# Editing a minibinder against a Nitrosomonas YfiR family protein

The starting design is a 65-residue minibinder that rests its second and third helices on a YfiR family protein from Nitrosomonas.

Target sequence: MKVAFLYNFAAYTEWPDRHGQDLNLCIYGDNPFGEHLQHLQQKKINGHEIIIRHTKNINDLSNCQMIFITQSVIGNLDDIIMLSHERPILTVADTPGTASQGIMLNMAVKEGKITFEANIITAKNSGLRLSSQLLRFASKVYQ

Starting design: SDREEAERLLAELREMARTAKATGDVSKPDALATFPALGLVSSGLTDEQVDLVIEAVIDIIEHAR

Folding the sequences together gives this model.
Amino acid sequence: MKVAFLYNFAAYTEWPDRHGQDLNLCIYGDNPFGEHLQHLQQKKINGHEIIIRHTKNINDLSNCQMIFITQSVIGNLDDIIMLSHERPILTVADTPGTASQGIMLNMAVKEGKITFEANIITAKNSGLRLSSQLLRFASKVYQ
Amino acid sequence: SDREEAERLLAELREMARTAKATGDVSKPDALATFPALGLVSSGLTDEQVDLVIEAVIDIIEHAR
């Protein structure tokens, strides 16, 4: 189910003019999604093809439009925040506390339900716009 | 039950996907309204049903107006 949330997050985010560019969705660390993630490969969001990339090397992340920071690498959170600082890279995690630390979208499970928190301060500072329609469903918005 | 609710929501998503693909008569706000339902069904679905949900969501969003 988190894969469907990743698709929706990308679909309701506006990047600065990315004329003709693919949406590189980078999974940083161990892949927690298994084969469900393959549904996104080469699908389109707003005319941009989704390219799934997997890496455990932080140096591969500089060209991503979207990064999912897995729990396996959460010890590197400060490095990801620094790498993505004021750059149009959508940062997403599913580790408690990351949204308050500057990750733009964090998925959480509460009472068997998936919810998410949003940090619009970080998103705005990076030139990204999270749709107000998306933010309506956030359990918490840092602003 | 969680399974019965999950199967009902999957059927609704697949019907919305069919409408979106056939006519485009699904608005972006209506497509986004699937978000809370996706959270509710996470524990009630098989792996195959999860794949069907993902494909339905992609179809809805890709064809929403």

Binder helix 2 covers a largely hydrophobic patch that includes target Phe5, Phe116 and Phe137. Helix 3 runs past target Met1, Tyr7, His36, His39 and Lys43.

The structures and binding changes here are computed predictions for each variant, not measurements. Each variant is built on and compared with the best design so far, called the reference.

## 1. G39R/I58L

With G39R/I58L, predicted binding weakens. In the reference, binder Gly39 makes a backbone hydrogen bond with target Ile114, and binder Ile58 sits among target Tyr7, His39, Leu40 and Lys43. The variant cannot be placed reliably, so crowding by the bulky arginine is only a guess. The starting design remains the reference.

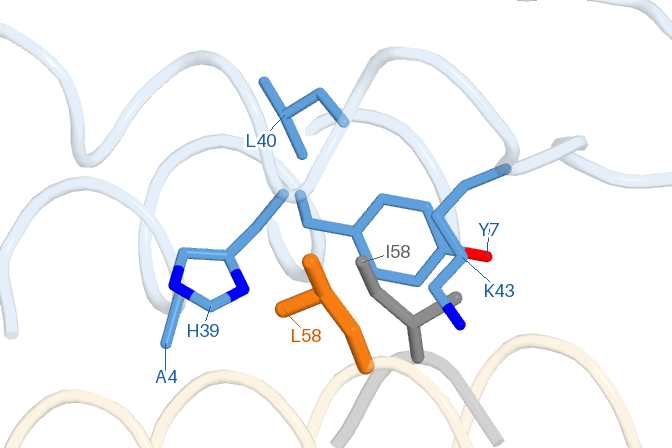
I58L beside target Tyr7, His39, Leu40 and Lys43, with the old side chain gray, the new one orange and target residues blue. Each close-up shows one of several predicted models, with close polar atoms joined by dashes; the discussion ignores those that don't recur across predictions.

## 2. P29D/V50E

The P29D/V50E variant, set against the reference, is predicted to be a far stronger binder. Binder Glu50 keeps valine's contacts with target Met1 and His36 and adds a hydrogen bond to the Met1 backbone, which a valine side chain cannot make. Binder Asp29 only grazes target Gln133, where proline packed. The new bond may help, but neither edit is tested alone. Both carry forward.

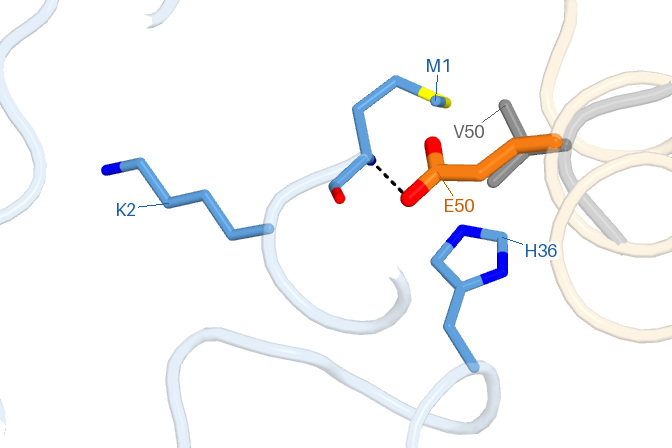
V50E with target Met1, Lys2 and His36.

## 3. D51N/E55I

The predicted effect of D51N/E55I on binding is negative. Binder Asn51 retains aspartate's hydrogen bonds to target His36 and His39, and binder Ile55 leans on His39 as glutamate did, so the contacts leave the drop unexplained. Removing negative charge near the target histidines and Lys43 may matter. Neither edit is kept.

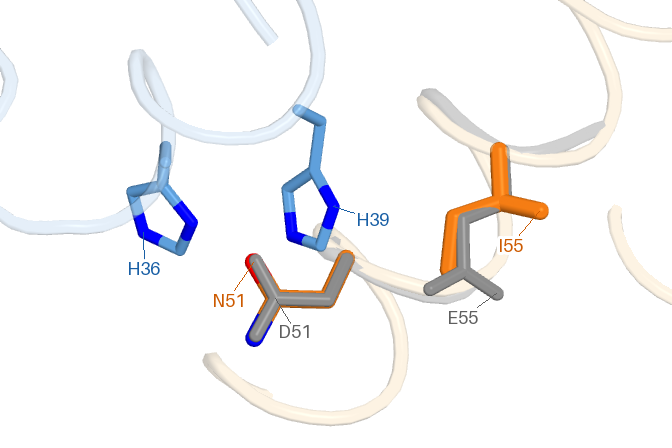
D51N/E55I beside target His36 and His39.

## 4. F35K/D47S

Bearing F35K/D47S, the binder is expected to bind far less strongly. Binder Lys35 still meets target Phe5, Asn8 and Phe116 but loses the ring's contacts with Phe9 and Leu134. Binder Ser47 scarcely reaches target His36, where aspartate rested. A charge in the hydrophobic patch is plausibly costly, though both edits may contribute. The reference stands.

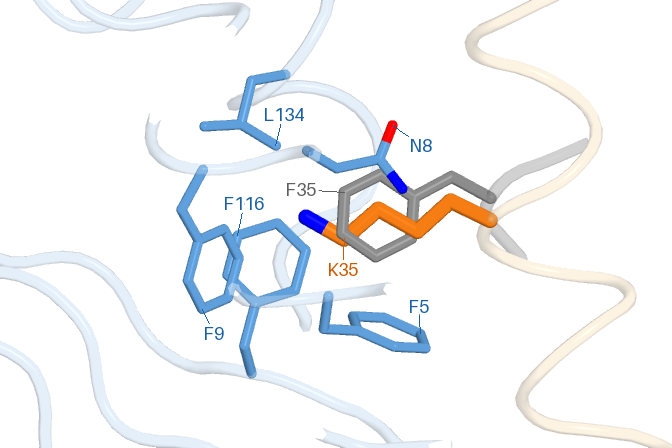
F35K among target Phe5, Asn8, Phe9, Phe116 and Leu134.

## 5. A33V/L45F

Assessed with A33V/L45F, the binder is predicted to perform like the reference. Binder Val33 loses alanine's faint touch on target Phe137, while Phe45, in a binder loop, lies against target Met1 just as leucine did. The larger side chains find no new partners, and neither is adopted.

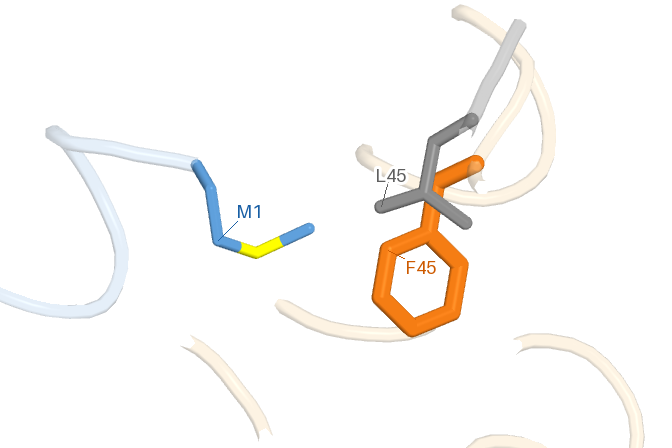
L45F next to target Met1.

## 6. E50V/I54M

When E50V/I54M is introduced into the reference, modelled binding is greatly weakened. Returning binder position 50 to valine removes the hydrogen bond to the target Met1 backbone. Binder Met54 keeps target Val3 and His39 but exchanges His36 for Ala4. Flexible methionine may fit less well than branched isoleucine, although its effect cannot be separated from the reversion. Both are discarded.

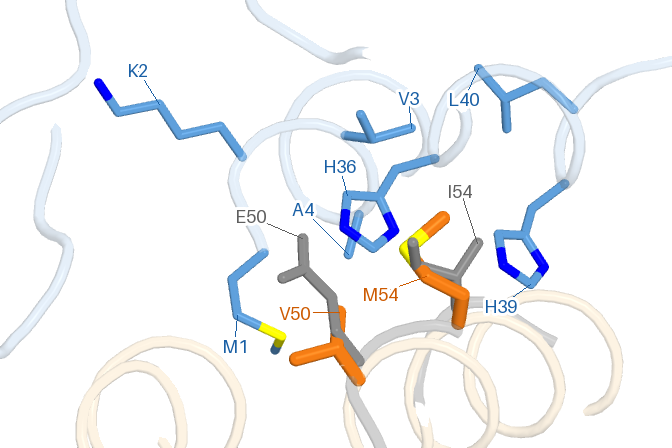
E50V/I54M with target Met1, Val3, Ala4, His36 and His39.

## 7. K28L/L40R

With K28L/L40R, predicted binding improves. Binder Leu28 gives up lysine's hydrogen bond to target Asn46, keeps the backbone bond to target Tyr12 and now packs against that tyrosine. Binder Arg40 has only marginal contact with target Lys113, which leucine lay against. Nonpolar packing on the tyrosine is a reasonable explanation, but the edits are not separated. Both join the reference.

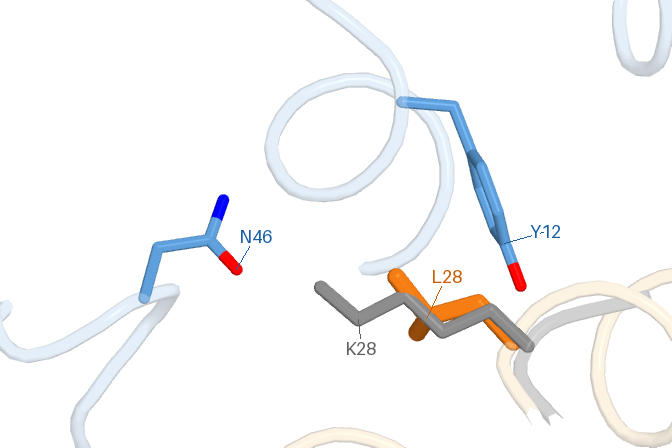
K28L near target Tyr12 and Asn46.

## 8. F35Y/I58T

Set against the reference, F35Y/I58T is a far weaker binder in the prediction. Binder Tyr35 loses target Phe9 and Phe137. Binder Thr58 loses target His39 and Leu40 while gaining a backbone hydrogen bond with Tyr7. Salt bridging to target Lys43 shifts from binder Glu55 to Asp59 and Glu62. Each edit puts a hydroxyl where nonpolar packing seems preferred, and neither is retained.

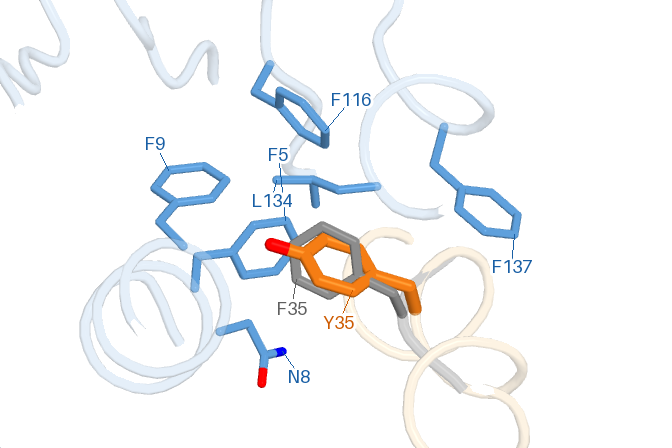
F35Y among target Phe5, Phe9, Phe116, Leu134 and Phe137.

## 9. D47L

The computed effect of D47L on binding is negative. Binder Asp47 rests on target His36, whereas leucine hardly meets it, and a new hydrogen bond from binder Asp29 to target Gln133 does not make up the difference. This lone edit suggests that a short acidic side chain suits the histidine better than a greasy one. Asp47 stays.

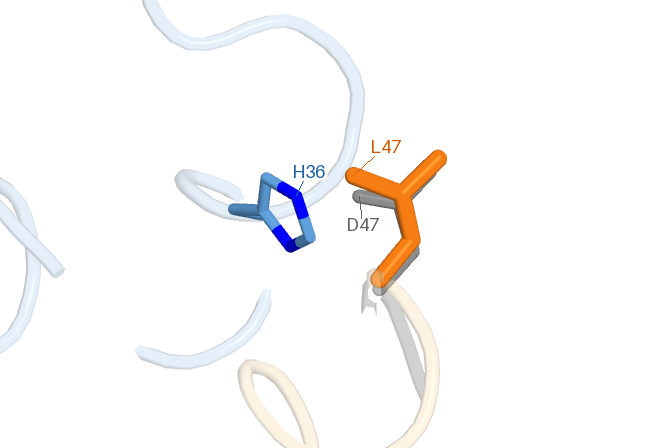
D47L beside target His36.

## 10. I58Y/E62L

Bearing I58Y/E62L, the binder is predicted to bind much less strongly. Binder Tyr58 hydrogen-bonds to the target Lys44 backbone but gives up His39 and Leu40. Binder position 62 only brushes target Tyr7 either way, and binder Leu32 and Ile61 lose interactions with target Tyr12. The ring may fit poorly in isoleucine's space and disturb its neighbors. The reference is unchanged.

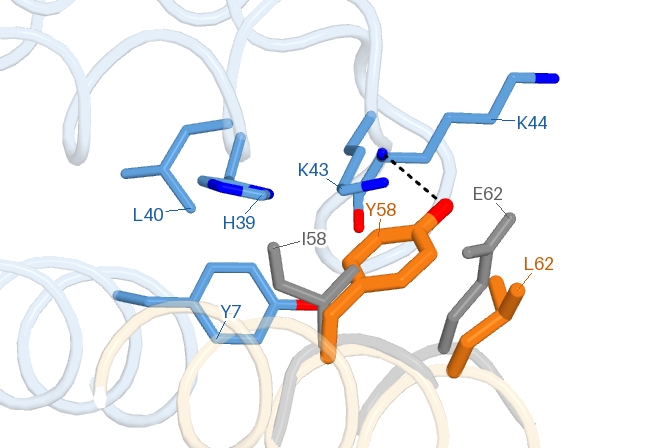
I58Y/E62L with target Tyr7, His39, Leu40, Lys43 and Lys44.

## 11. L28Q/E55R

Assessed with L28Q/E55R, the binder underperforms the reference in predicted binding. Binder Gln28 replaces leucine's packing on target Tyr12 with a hydrogen bond. Binder Arg55 finds no lasting partner, forfeiting glutamate's contacts with target His39 and its salt bridge to Lys43. Repulsion from that lysine and lost packing could both contribute. Both edits are dropped.

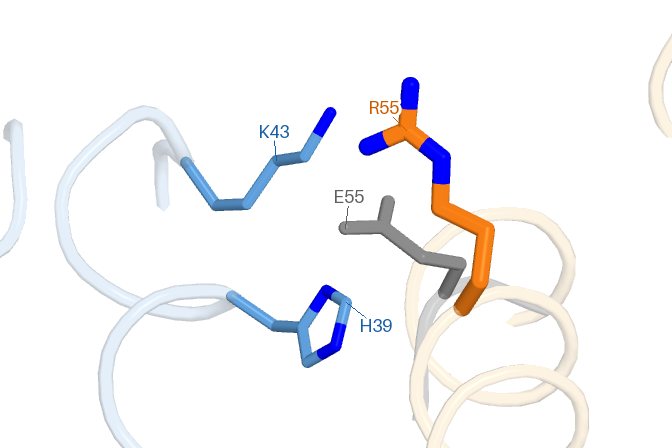
E55R near target His39 and Lys43.

## 12. P36M

When P36M is introduced into the reference, predicted binding is greatly improved. Binder Pro36 touches only target Phe137, while methionine also reaches Phe5 and Phe116. Its long, flexible side chain probably fills this aromatic patch better, and removing proline may also ease the helix.

The surroundings adjust: binder Ala33 settles on target Phe137, binder Phe35 reaches target Met1, and binder Asp29 bonds to target Gln133. The gain comes despite binder Leu28 and Leu32 losing backbone hydrogen bonds with target Tyr12. P36M carries forward.

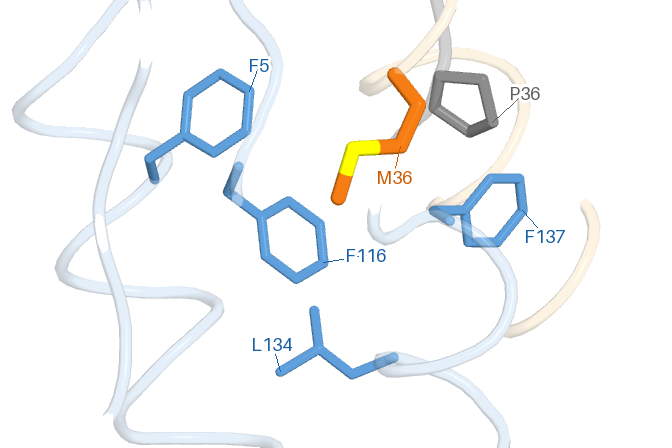
P36M among target Phe5, Phe116, Leu134 and Phe137.

## 13. E50L/E55I

With E50L/E55I, predicted binding holds steady. Binder Leu50 trades the hydrogen bond to target Met1 for packing, so that bond appears dispensable here. Binder Ile55 keeps contact with target His39. This tolerance hints that D51N was the costly edit in variant 3, though the background differs. The reference stays as it is.

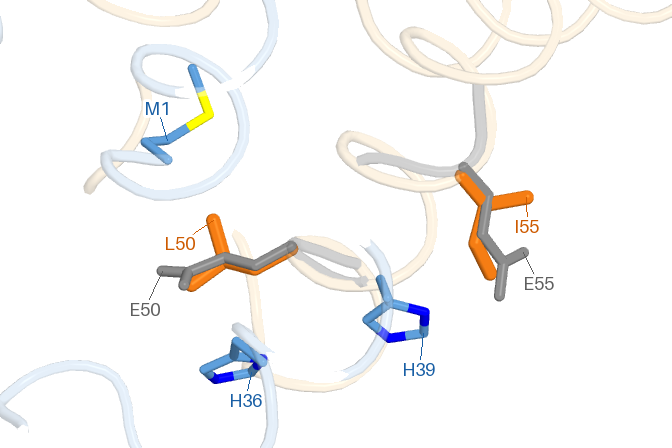
E50L/E55I with target Met1, His36 and His39.

## 14. E50D

The E50D variant is predicted to be equivalent to the reference as a binder. Although shorter, binder Asp50 still hydrogen-bonds to the target Met1 backbone. A backbone bond between binder Ser42 and target Gly112 disappears at no evident cost. Glutamate is retained.

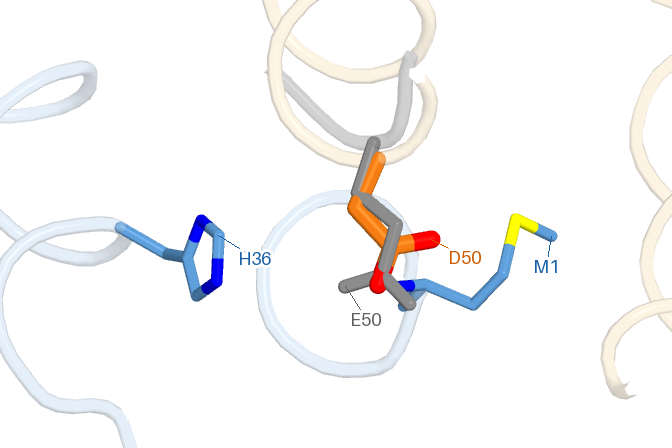
E50D beside target Met1 and His36.

## 15. A33T/E55D

The modelled effect of A33T/E55D on binding is neutral. Binder Thr33 swaps packing on target Phe137 for a hydrogen bond to Arg136, and binder Asp55 bonds to target His39 instead of resting against it. The polar contacts may roughly repay the lost packing. Neither edit is taken up.

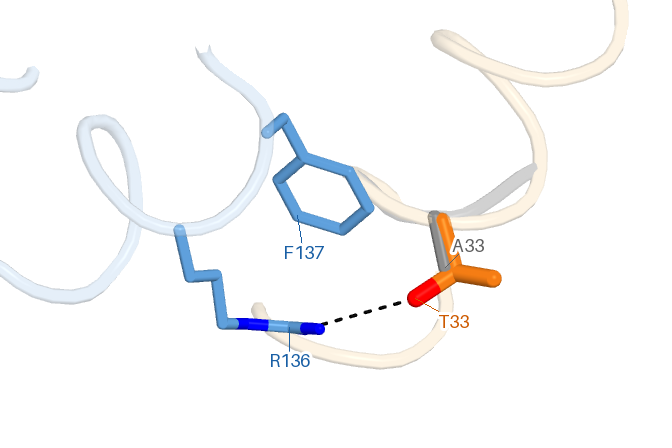
A33T near target Arg136 and Phe137.

## 16. A37R/S42M

Bearing A37R/S42M, the binder is expected to bind with about the same strength. Binder position 37 has no stable target partner before or after. Binder Met42 adds packing on target Val109 and Gly112 but loses serine's side-chain hydrogen bond to the Gly112 backbone, possibly an even trade. The reference stands.

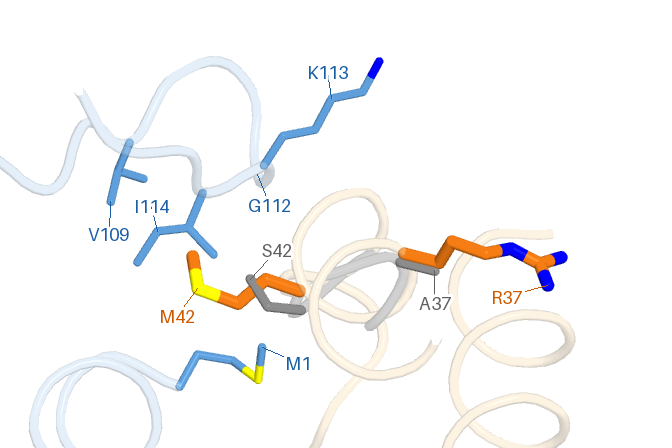
A37R/S42M with target Met1, Val109, Gly112 and Ile114.

## 17. F35L/L38K

Assessed with F35L/L38K, the binder is predicted to fall far short of the reference. Binder Leu35 keeps target Ala4 and Phe5 but loses Met1 and Asn8, and binder Lys38 loses leucine's slight contact with Met1. Binder Gly39 and Ser42 also lose their hydrogen bonds to target Ile114 and Gly112. Leucine may underfill the ring's space, though the added charge could share the blame. Neither is kept.

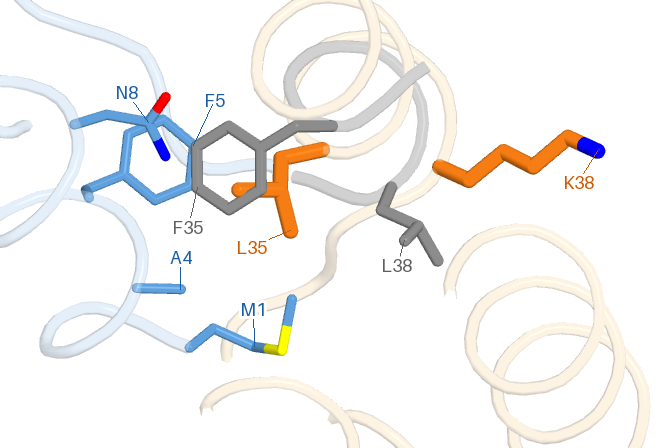
F35L/L38K beside target Met1, Ala4, Phe5 and Asn8.

## 18. L28M/I61S

When L28M/I61S is introduced, computed binding is left essentially unchanged. Binder Met28 packs on target Tyr12 and makes a backbone hydrogen bond with it, where leucine now only grazes it. Binder Ser61 loses isoleucine's contacts with target Ala11 and Tyr12 but gains a hydrogen bond to Tyr7. These changes may offset each other, and neither carries forward.

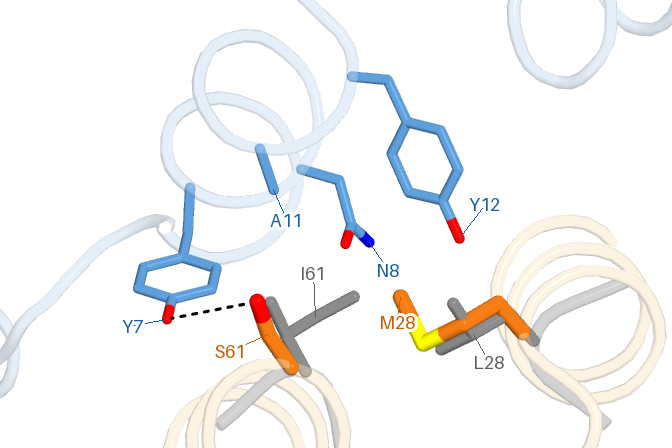
L28M/I61S with target Tyr7, Asn8, Ala11 and Tyr12.

## 19. D51E

With D51E, predicted binding holds steady. Binder Glu51 lies against target His36 and His39 without aspartate's hydrogen bonds. Since asparagine kept those bonds in the poorer variant 3, charge may matter more here than the bonds themselves. Aspartate remains.

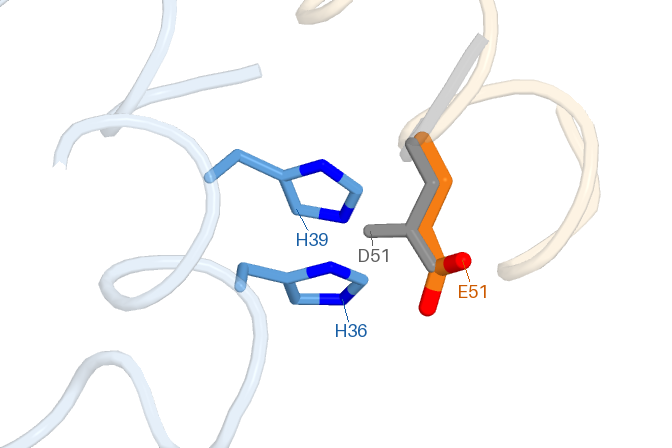
D51E beside target His36 and His39.

## What this target wants from a binder

The best design is variant 12, which carries K28L/P29D/P36M/L40R/V50E. Its interface is modelled with confidence, and it is predicted to bind far better than the start.

Final design: SDREEAERLLAELREMARTAKATGDVSLDDALATFMALGRVSSGLTDEQEDLVIEAVIDIIEHAR

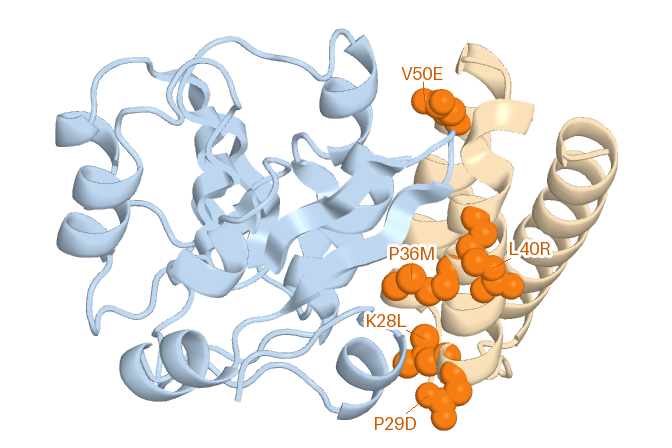
The final complex, with the target pale blue, the binder pale orange and side chains that differ from the start as orange spheres.

On binder helix 2, the predictions favor nonpolar side chains against the target's phenylalanines. Met36 gives the clearest gain from a single edit, and every variant replacing Phe35 fares far worse, although always alongside another edit. Binder Leu32 extends this packing, while Gly39 and Ser42 bond to the target backbone at Ile114 and Gly112.

On binder helix 3, they favor branched, hydrophobic Ile54 and Ile58, again on the evidence of paired edits, and acidic side chains at 47 and 51 beside the target histidines. Binder position 50 accepts glutamate, aspartate or leucine against target Met1.

The changes to avoid are those that accompany predicted losses: charge, a hydroxyl or a smaller side chain at binder position 35, replacement of either isoleucine at 54 or 58, loss of the acid at 47 or 51, and arginine at 39 or 55. Trading packing for a hydrogen bond is no dependable route to stronger predicted binding.